Scientist: The starting design is a nanobody against a hemerythrin-like domain-containing protein from Microvirgula.

The target sequence is MKRHPLLQSLSREHQPALSLAVRLKRADAGQAVSVFAQLDQPALLTHFEEEERDWLPLLLADDERPLRERTLTEHRQLRAQLAAISDGDSARIADFAAALEAHVRFEERELFPLIERHLPG

The nanobody sequence is QVQLQESGGGLVQAGGSLRLSCAASGRTEGISIMGWFRQAPGTEREFVAAIIIISLKTYYADSVKGRFTISIDKAKNTVYLQMNSLKPEDTAVYYCAALSIDPDGEISYYWGQGTQVTVSS

This is the structural model for those sequences.
């Protein structure tokens, strides 16, 4: 339950992201665009960059590489979905919401515990 | 491998300041994270502060946030901990720590010998 101090800020950022994803999944088509507009896209993109820059480099062992590659792949997918929705393809909002929720849960349940095994203290 | 040498500890009155230094030597090119831990008698070692070498992002324990500042001189491979507004509960042996990743992806931890900080009331 206790998140390592070095990952606490990233974990706190997961709360609003997960909340937004759940709200998007519950929104009908008429509401989805206005709910999506509440997403802090710069903060989410910065969150991906921090994980990629600071934390994924710790996962270099052969048996850790699949989780590192999955993280990079899901970040690419989410970035692409954000770009398409921002260009007007609002039909993709539902897929983005499902992908974001699954990604946040993956990070909390699998990625962060793996990173924590490499952290002192 | 990597050797860590702390300096700057001592006796100081409450409200005072100290600056700790930790010089890293040896095979330092793989160092990914440097930081400080502390241990008071009869307690477990606790996290104080860390800096990520590639991004320069800093992290602090809640108990020291706003009072302590970690910084690095990359050219000297030296990390500093500026400790202001010191309290008696900051009394501990302070340990410098480094997390290093070798080319094979193996993570190693290195610890200094510790430096005593004593804060008198």

How does it sit?

Colleague: Its CDR1 and CDR2 meet the target's helical patch at Glu50, Arg53, Asp54 and Trp55. CDR3 reaches target Leu58, His118 and Pro120, while framework aromatics cover Pro5, Leu6 and the C-terminal tail. All structures and outcomes here are unverified model predictions, not measurements. Numbering is sequential along each chain, not an antibody scheme.

Scientist: What do the nanobody mutations I33L and I52V do?

Colleague: Ile33 in CDR1 rests on target Trp55, and Ile52 in CDR2 on Asp54 and Trp55. The pair is computed to be favorable and becomes the running best. Both contacts persist, and nanobody Tyr109 adds contact with target Leu119 and a hydrogen bond to Arg117's backbone. Reshaping these hydrophobic side chains may improve seating, though neither is tested alone.

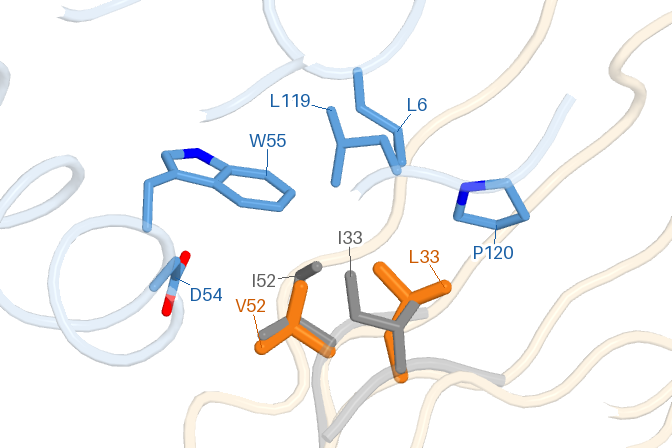
I33L and I52V near target Leu6, Asp54 and Trp55, with old side chains gray, new ones orange and target residues blue. These views use one predicted model apiece and draw its polar contacts as dashes; the text goes by what most predictions agree on, which may be fewer bonds.

Scientist: What about Y59Q, L99H and Y109F?

Colleague: Tyr59 in CDR2 covers target Leu6 and Trp55 and hydrogen-bonds to Glu50. In CDR3, Leu99 touches target Leu119, while Tyr109 lies along His118 to Pro120 and bonds to the Arg117 and His118 backbone. This step is computed to be strongly unfavorable, with no reliable placement. Lost hydroxyls or reduced hydrophobic packing could be responsible.

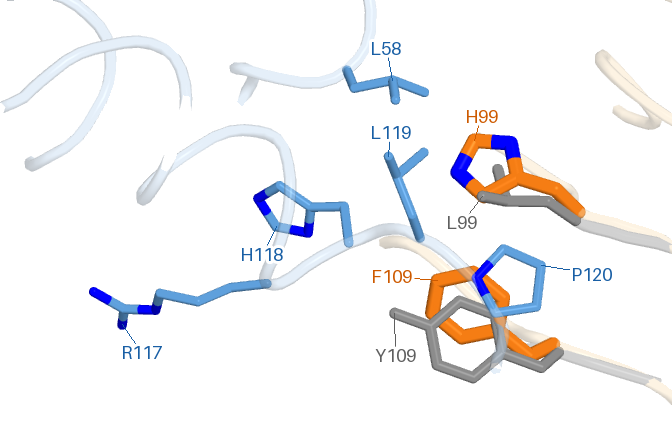
Y109F and L99H, overlaid on the earlier pose, near target His118, Leu119 and Pro120.

Scientist: And A50L, I54M and Y109G?

Colleague: In CDR2, Ala50 grazes target Leu6 and Ile54 grazes Arg53; Tyr109 lies along the tail. The combination is computed to be very unfavorable, and docking becomes uncertain. Leucine might crowd the alanine's space, or glycine loosen CDR3.

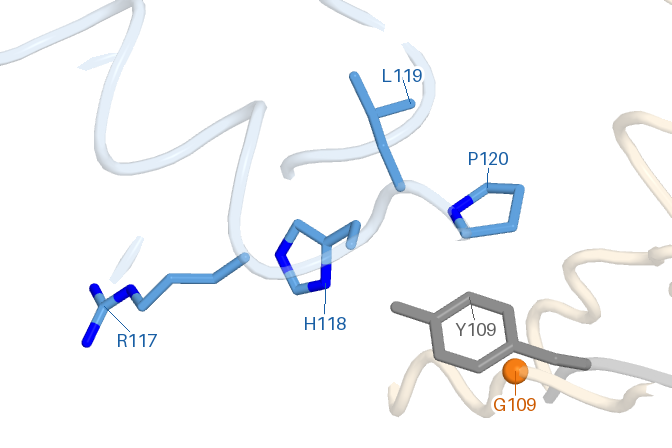
Y109G beside target Arg117, His118, Leu119 and Pro120.

Scientist: How do S55L, K57P and Y59N fare?

Colleague: All lie in CDR2. Ser55 touches target Arg53 and hydrogen-bonds to Asp54, Lys57 touches Glu50, and Tyr59 spans Leu6, Trp55 and Glu50. Together they are computed to be markedly unfavorable, leaving no dependable pose. Removing a hydroxyl, a positive charge and an aromatic ring probably dismantles the match to this acidic patch.

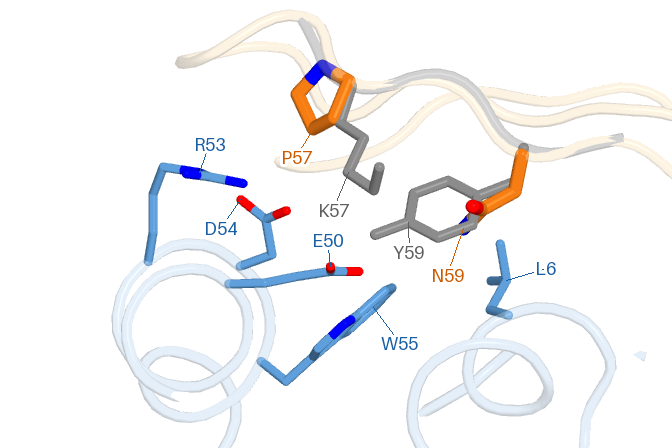
Y59N and K57P, overlaid on the earlier pose, near target Glu50, Asp54 and Trp55.

Scientist: Suppose S55L comes with L99V and I107N?

Colleague: Besides Ser55's bond to target Asp54, this affects Leu99 against Leu119, and CDR3's Ile107 against Leu58 and His118. By a wide margin, it is computed to be unfavorable. The binder's position is unresolved, perhaps because a hydrogen bond and hydrophobic coverage go together.

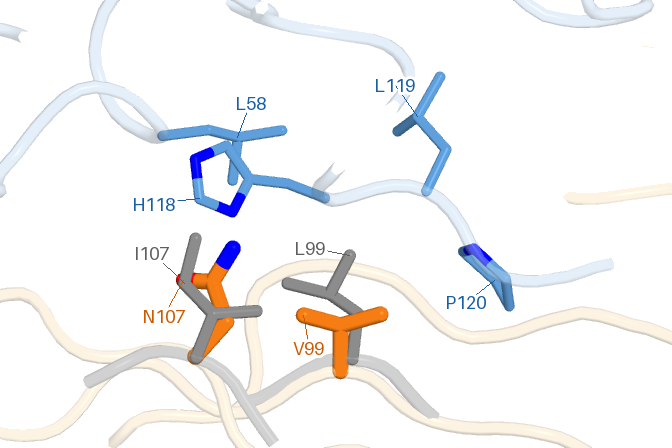
L99V and I107N, overlaid on the earlier pose, near target Leu58, His118 and Leu119.

Scientist: What does I54D do alone?

Colleague: Ile54 only brushes target Arg53. The mutation is computed to be strongly unfavorable, with no trustworthy pose. That faint contact doesn't explain it. Despite the arginine, a new negative charge may be repelled by the target's nearby Asp54.

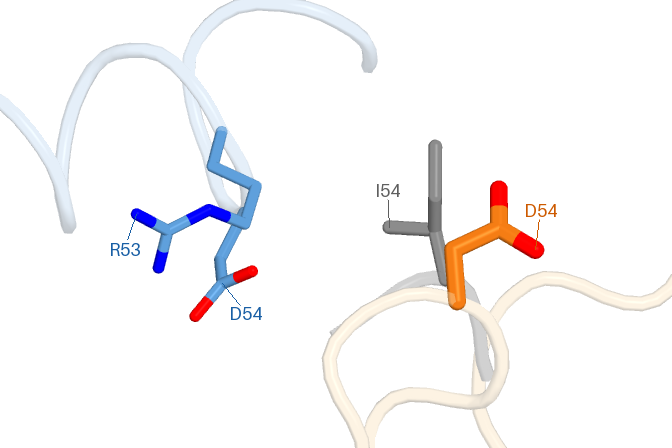
I54D beside target Arg53 and Asp54.

Scientist: And Y109S alone?

Colleague: Tyr109 bonds to the target backbone at Arg117 and His118 and leans on His118, Leu119 and Pro120. Serine is computed to be strongly favorable, giving a new running best. It scarcely reaches His118 and Pro120, but nanobody Leu99 now meets target Leu58, and framework Trp111 meets Gly121. The ring may have kept its neighbors from settling closer.

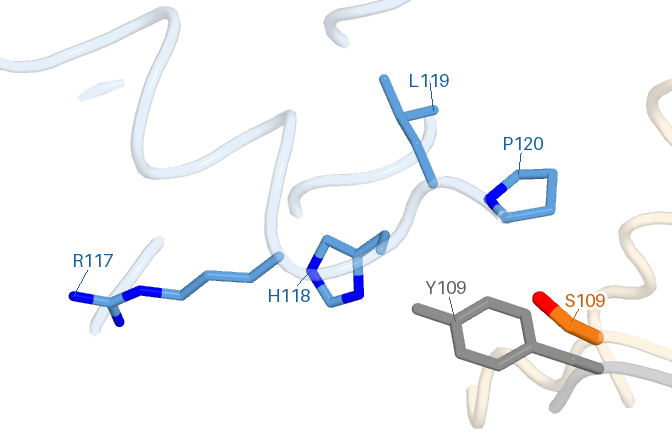
Y109S beside target Arg117, His118, Leu119 and Pro120.

Scientist: From there, what about S55L, G105A and I107M?

Colleague: Ser55 bonds to target Asp54, CDR3's Gly105 skims Leu60, and Ile107 contacts Leu58 and His118. This trio is computed to be highly unfavorable, and no convincing complex forms. Losing the serine's bond is one possibility; a stiffer or more crowded CDR3 is another.

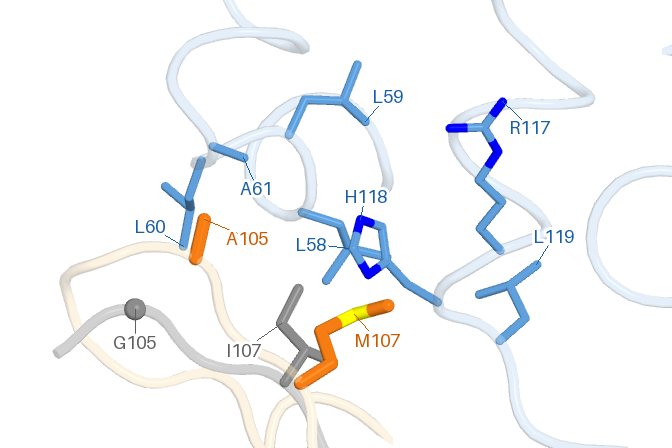
I107M and G105A, overlaid on the earlier pose, near target Leu58, Leu60 and His118.

Scientist: What happens with Y59V?

Colleague: Tyr59 covers target Leu6 and Trp55, and now hydrogen-bonds to both Glu50 and Asp54. Valine is computed to be unfavorable. It keeps only Leu6. Nanobody Lys57 gains a salt bridge with target Glu50, but framework Asp62 loses one with Arg12. Tyrosine probably suits this spot by offering a ring to the hydrophobic residues and a hydroxyl to the acids.

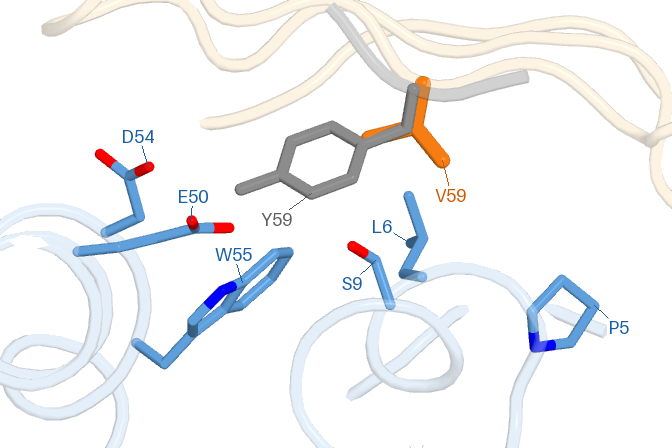
Y59V near target Leu6, Glu50, Asp54 and Trp55.

Scientist: And I101T?

Colleague: Ile101 in CDR3 sits against target Leu58. The change is computed to be about neutral, so the running best stays. Threonine just grazes Leu60, while nanobody Ser109 settles against target Pro120. The lost contact seems dispensable, perhaps because nanobody Leu99 and Ile107 also cover Leu58.

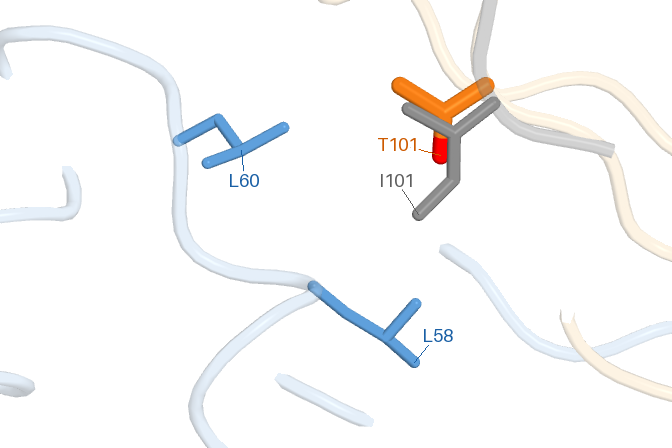
I101T beside target Leu58 and Leu60.

Scientist: How about L33F, S55L and S109Q?

Colleague: Leu33 nestles against target Leu6 and Trp55, Ser55 bonds to Asp54, and Ser109 lightly touches His118 and Pro120. The set is computed to be very unfavorable, without a credible pose. Every side chain grows, so crowding is plausible, alongside the lost hydrogen bond.

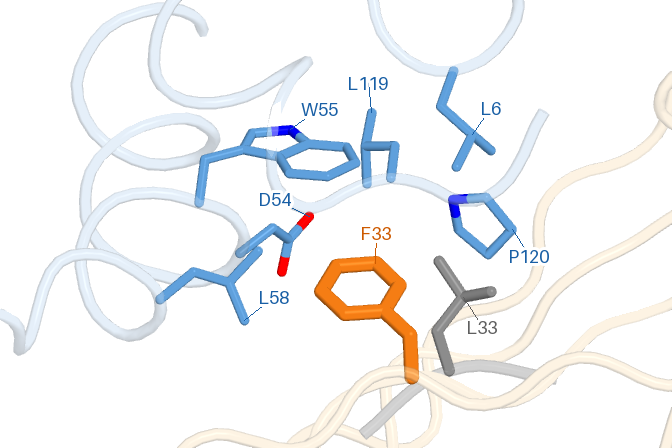
L33F near target Leu6, Trp55 and Leu58.

Scientist: And A50I, S55Y and S109I?

Colleague: Ala50 skims target Leu6, Ser55 meets Arg53 and Asp54, and Ser109 skims the tail. This step is computed to be sharply unfavorable, and placement is uncertain. These positions may lack room, and tyrosine's hydroxyl would probably lie too far out to replace serine's.

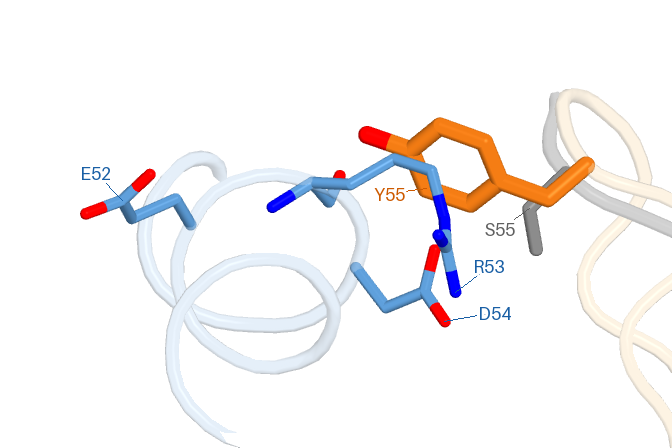
S55Y, overlaid on the earlier pose, near target Glu52, Arg53 and Asp54.

Scientist: What of Y59R, G105D and I107M?

Colleague: Tyr59 joins target Leu6 and Trp55 to Glu50 and Asp54, Gly105 brushes Leu60, and Ile107 meets Leu58 and His118. Changing all three is computed to be strongly unfavorable, with no settled pose. Charges beside hydrophobic surfaces may be costly, as may losing the ring.

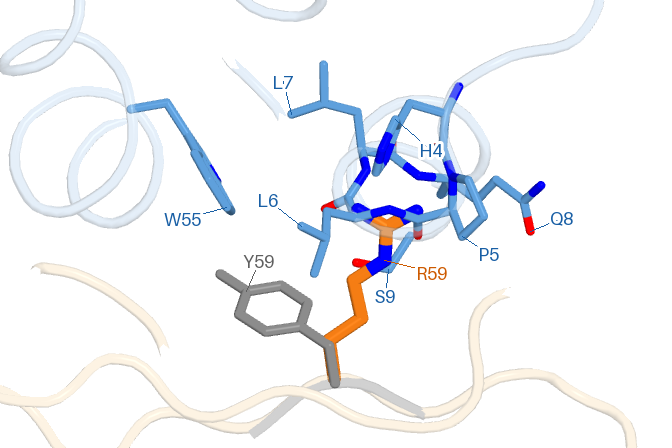
Y59R, overlaid on the earlier pose, near target Pro5, Leu6 and Trp55.

Scientist: What about L33K with S55I?

Colleague: Leu33 contacts target Leu6 and Trp55, and Ser55 contacts Arg53 and Asp54. The pair is computed to be heavily unfavorable, and the docking is unreliable. It likely mismatches both sites, putting charge against a hydrophobic patch and hydrocarbon against an acid.

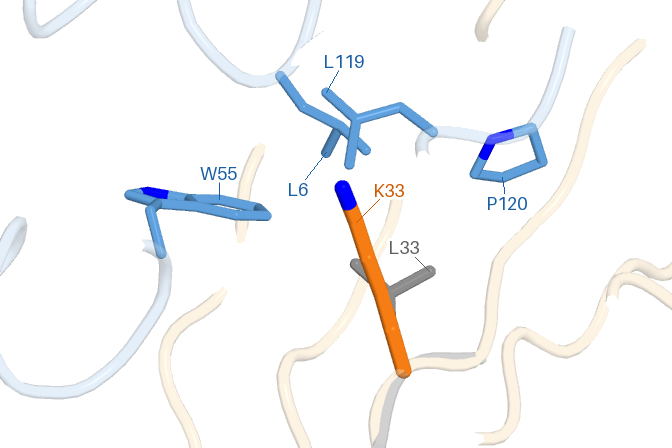
L33K, overlaid on the earlier pose, near target Leu6 and Trp55.

Scientist: And K57R, I107V and S109N?

Colleague: Lys57 touches target Glu50, Ile107 rests on Leu58 and His118, and Ser109 grazes His118 and Pro120. These mutations are computed to be favorable and join the running best. Arg57 keeps Glu50 and adds a salt bridge to Asp54, while Val107 keeps both partners. Asn109 touches Pro120 and hydrogen-bonds to the His118 backbone, and nanobody Leu99 gains contact with Leu119. The added polar links may help, but credit can't be divided.

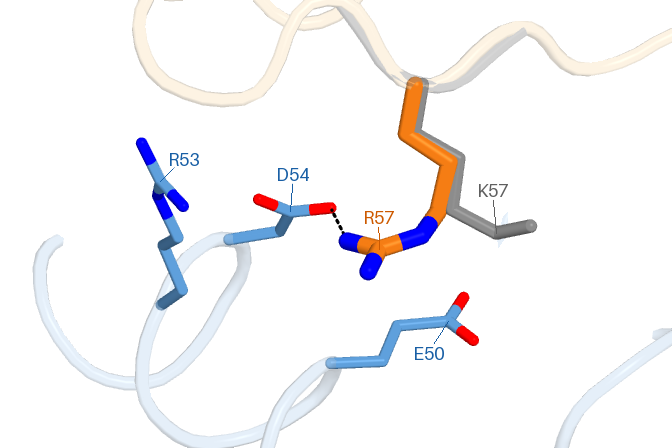
K57R beside target Glu50, Arg53 and Asp54.

Scientist: Which design comes out best overall?

Colleague: That one, carrying I33L, I52V, K57R, I107V and Y109N. Relative to the start it is computed to be strongly favorable, with a confidently predicted interface.

Its sequence is QVQLQESGGGLVQAGGSLRLSCAASGRTEGISLMGWFRQAPGTEREFVAAIVIISLRTYYADSVKGRFTISIDKAKNTVYLQMNSLKPEDTAVYYCAALSIDPDGEVSNYWGQGTQVTVSS

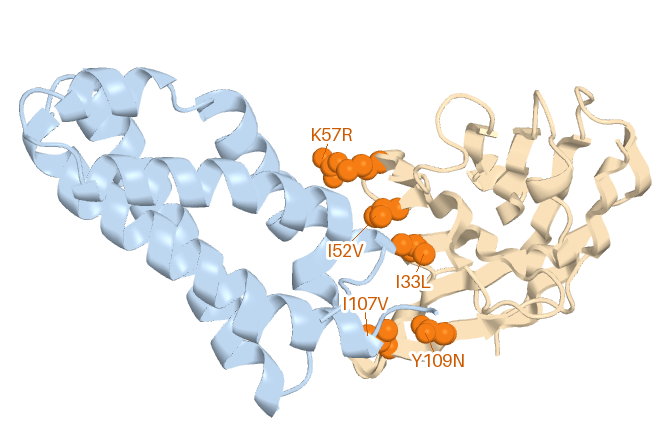
The final complex, with the target pale blue, the binder pale orange and side chains that differ from the start as orange spheres.

Scientist: So what does this target want from a binder?

Colleague: The predictions favor medium-sized hydrophobic side chains at binder positions 33 and 52 against target Trp55, and at 99 and 107 against Leu58. Position 101 tolerates threonine. Framework Phe37, Phe47 and Trp111 cover both ends of the target chain, though they remain untested.

Target Glu50 and Asp54 suit Tyr59, a positive residue at 57 and probably Ser55. Every replacement of that serine fares badly, but always alongside other mutations. At 109, the predictions favor a small polar residue, serine or asparagine, over tyrosine.

They argue against aspartate at 54 and losing the tyrosine at 59. More tentatively, they discourage bulk at 50 or 55, a charge or ring at 33, and replacing Gly105.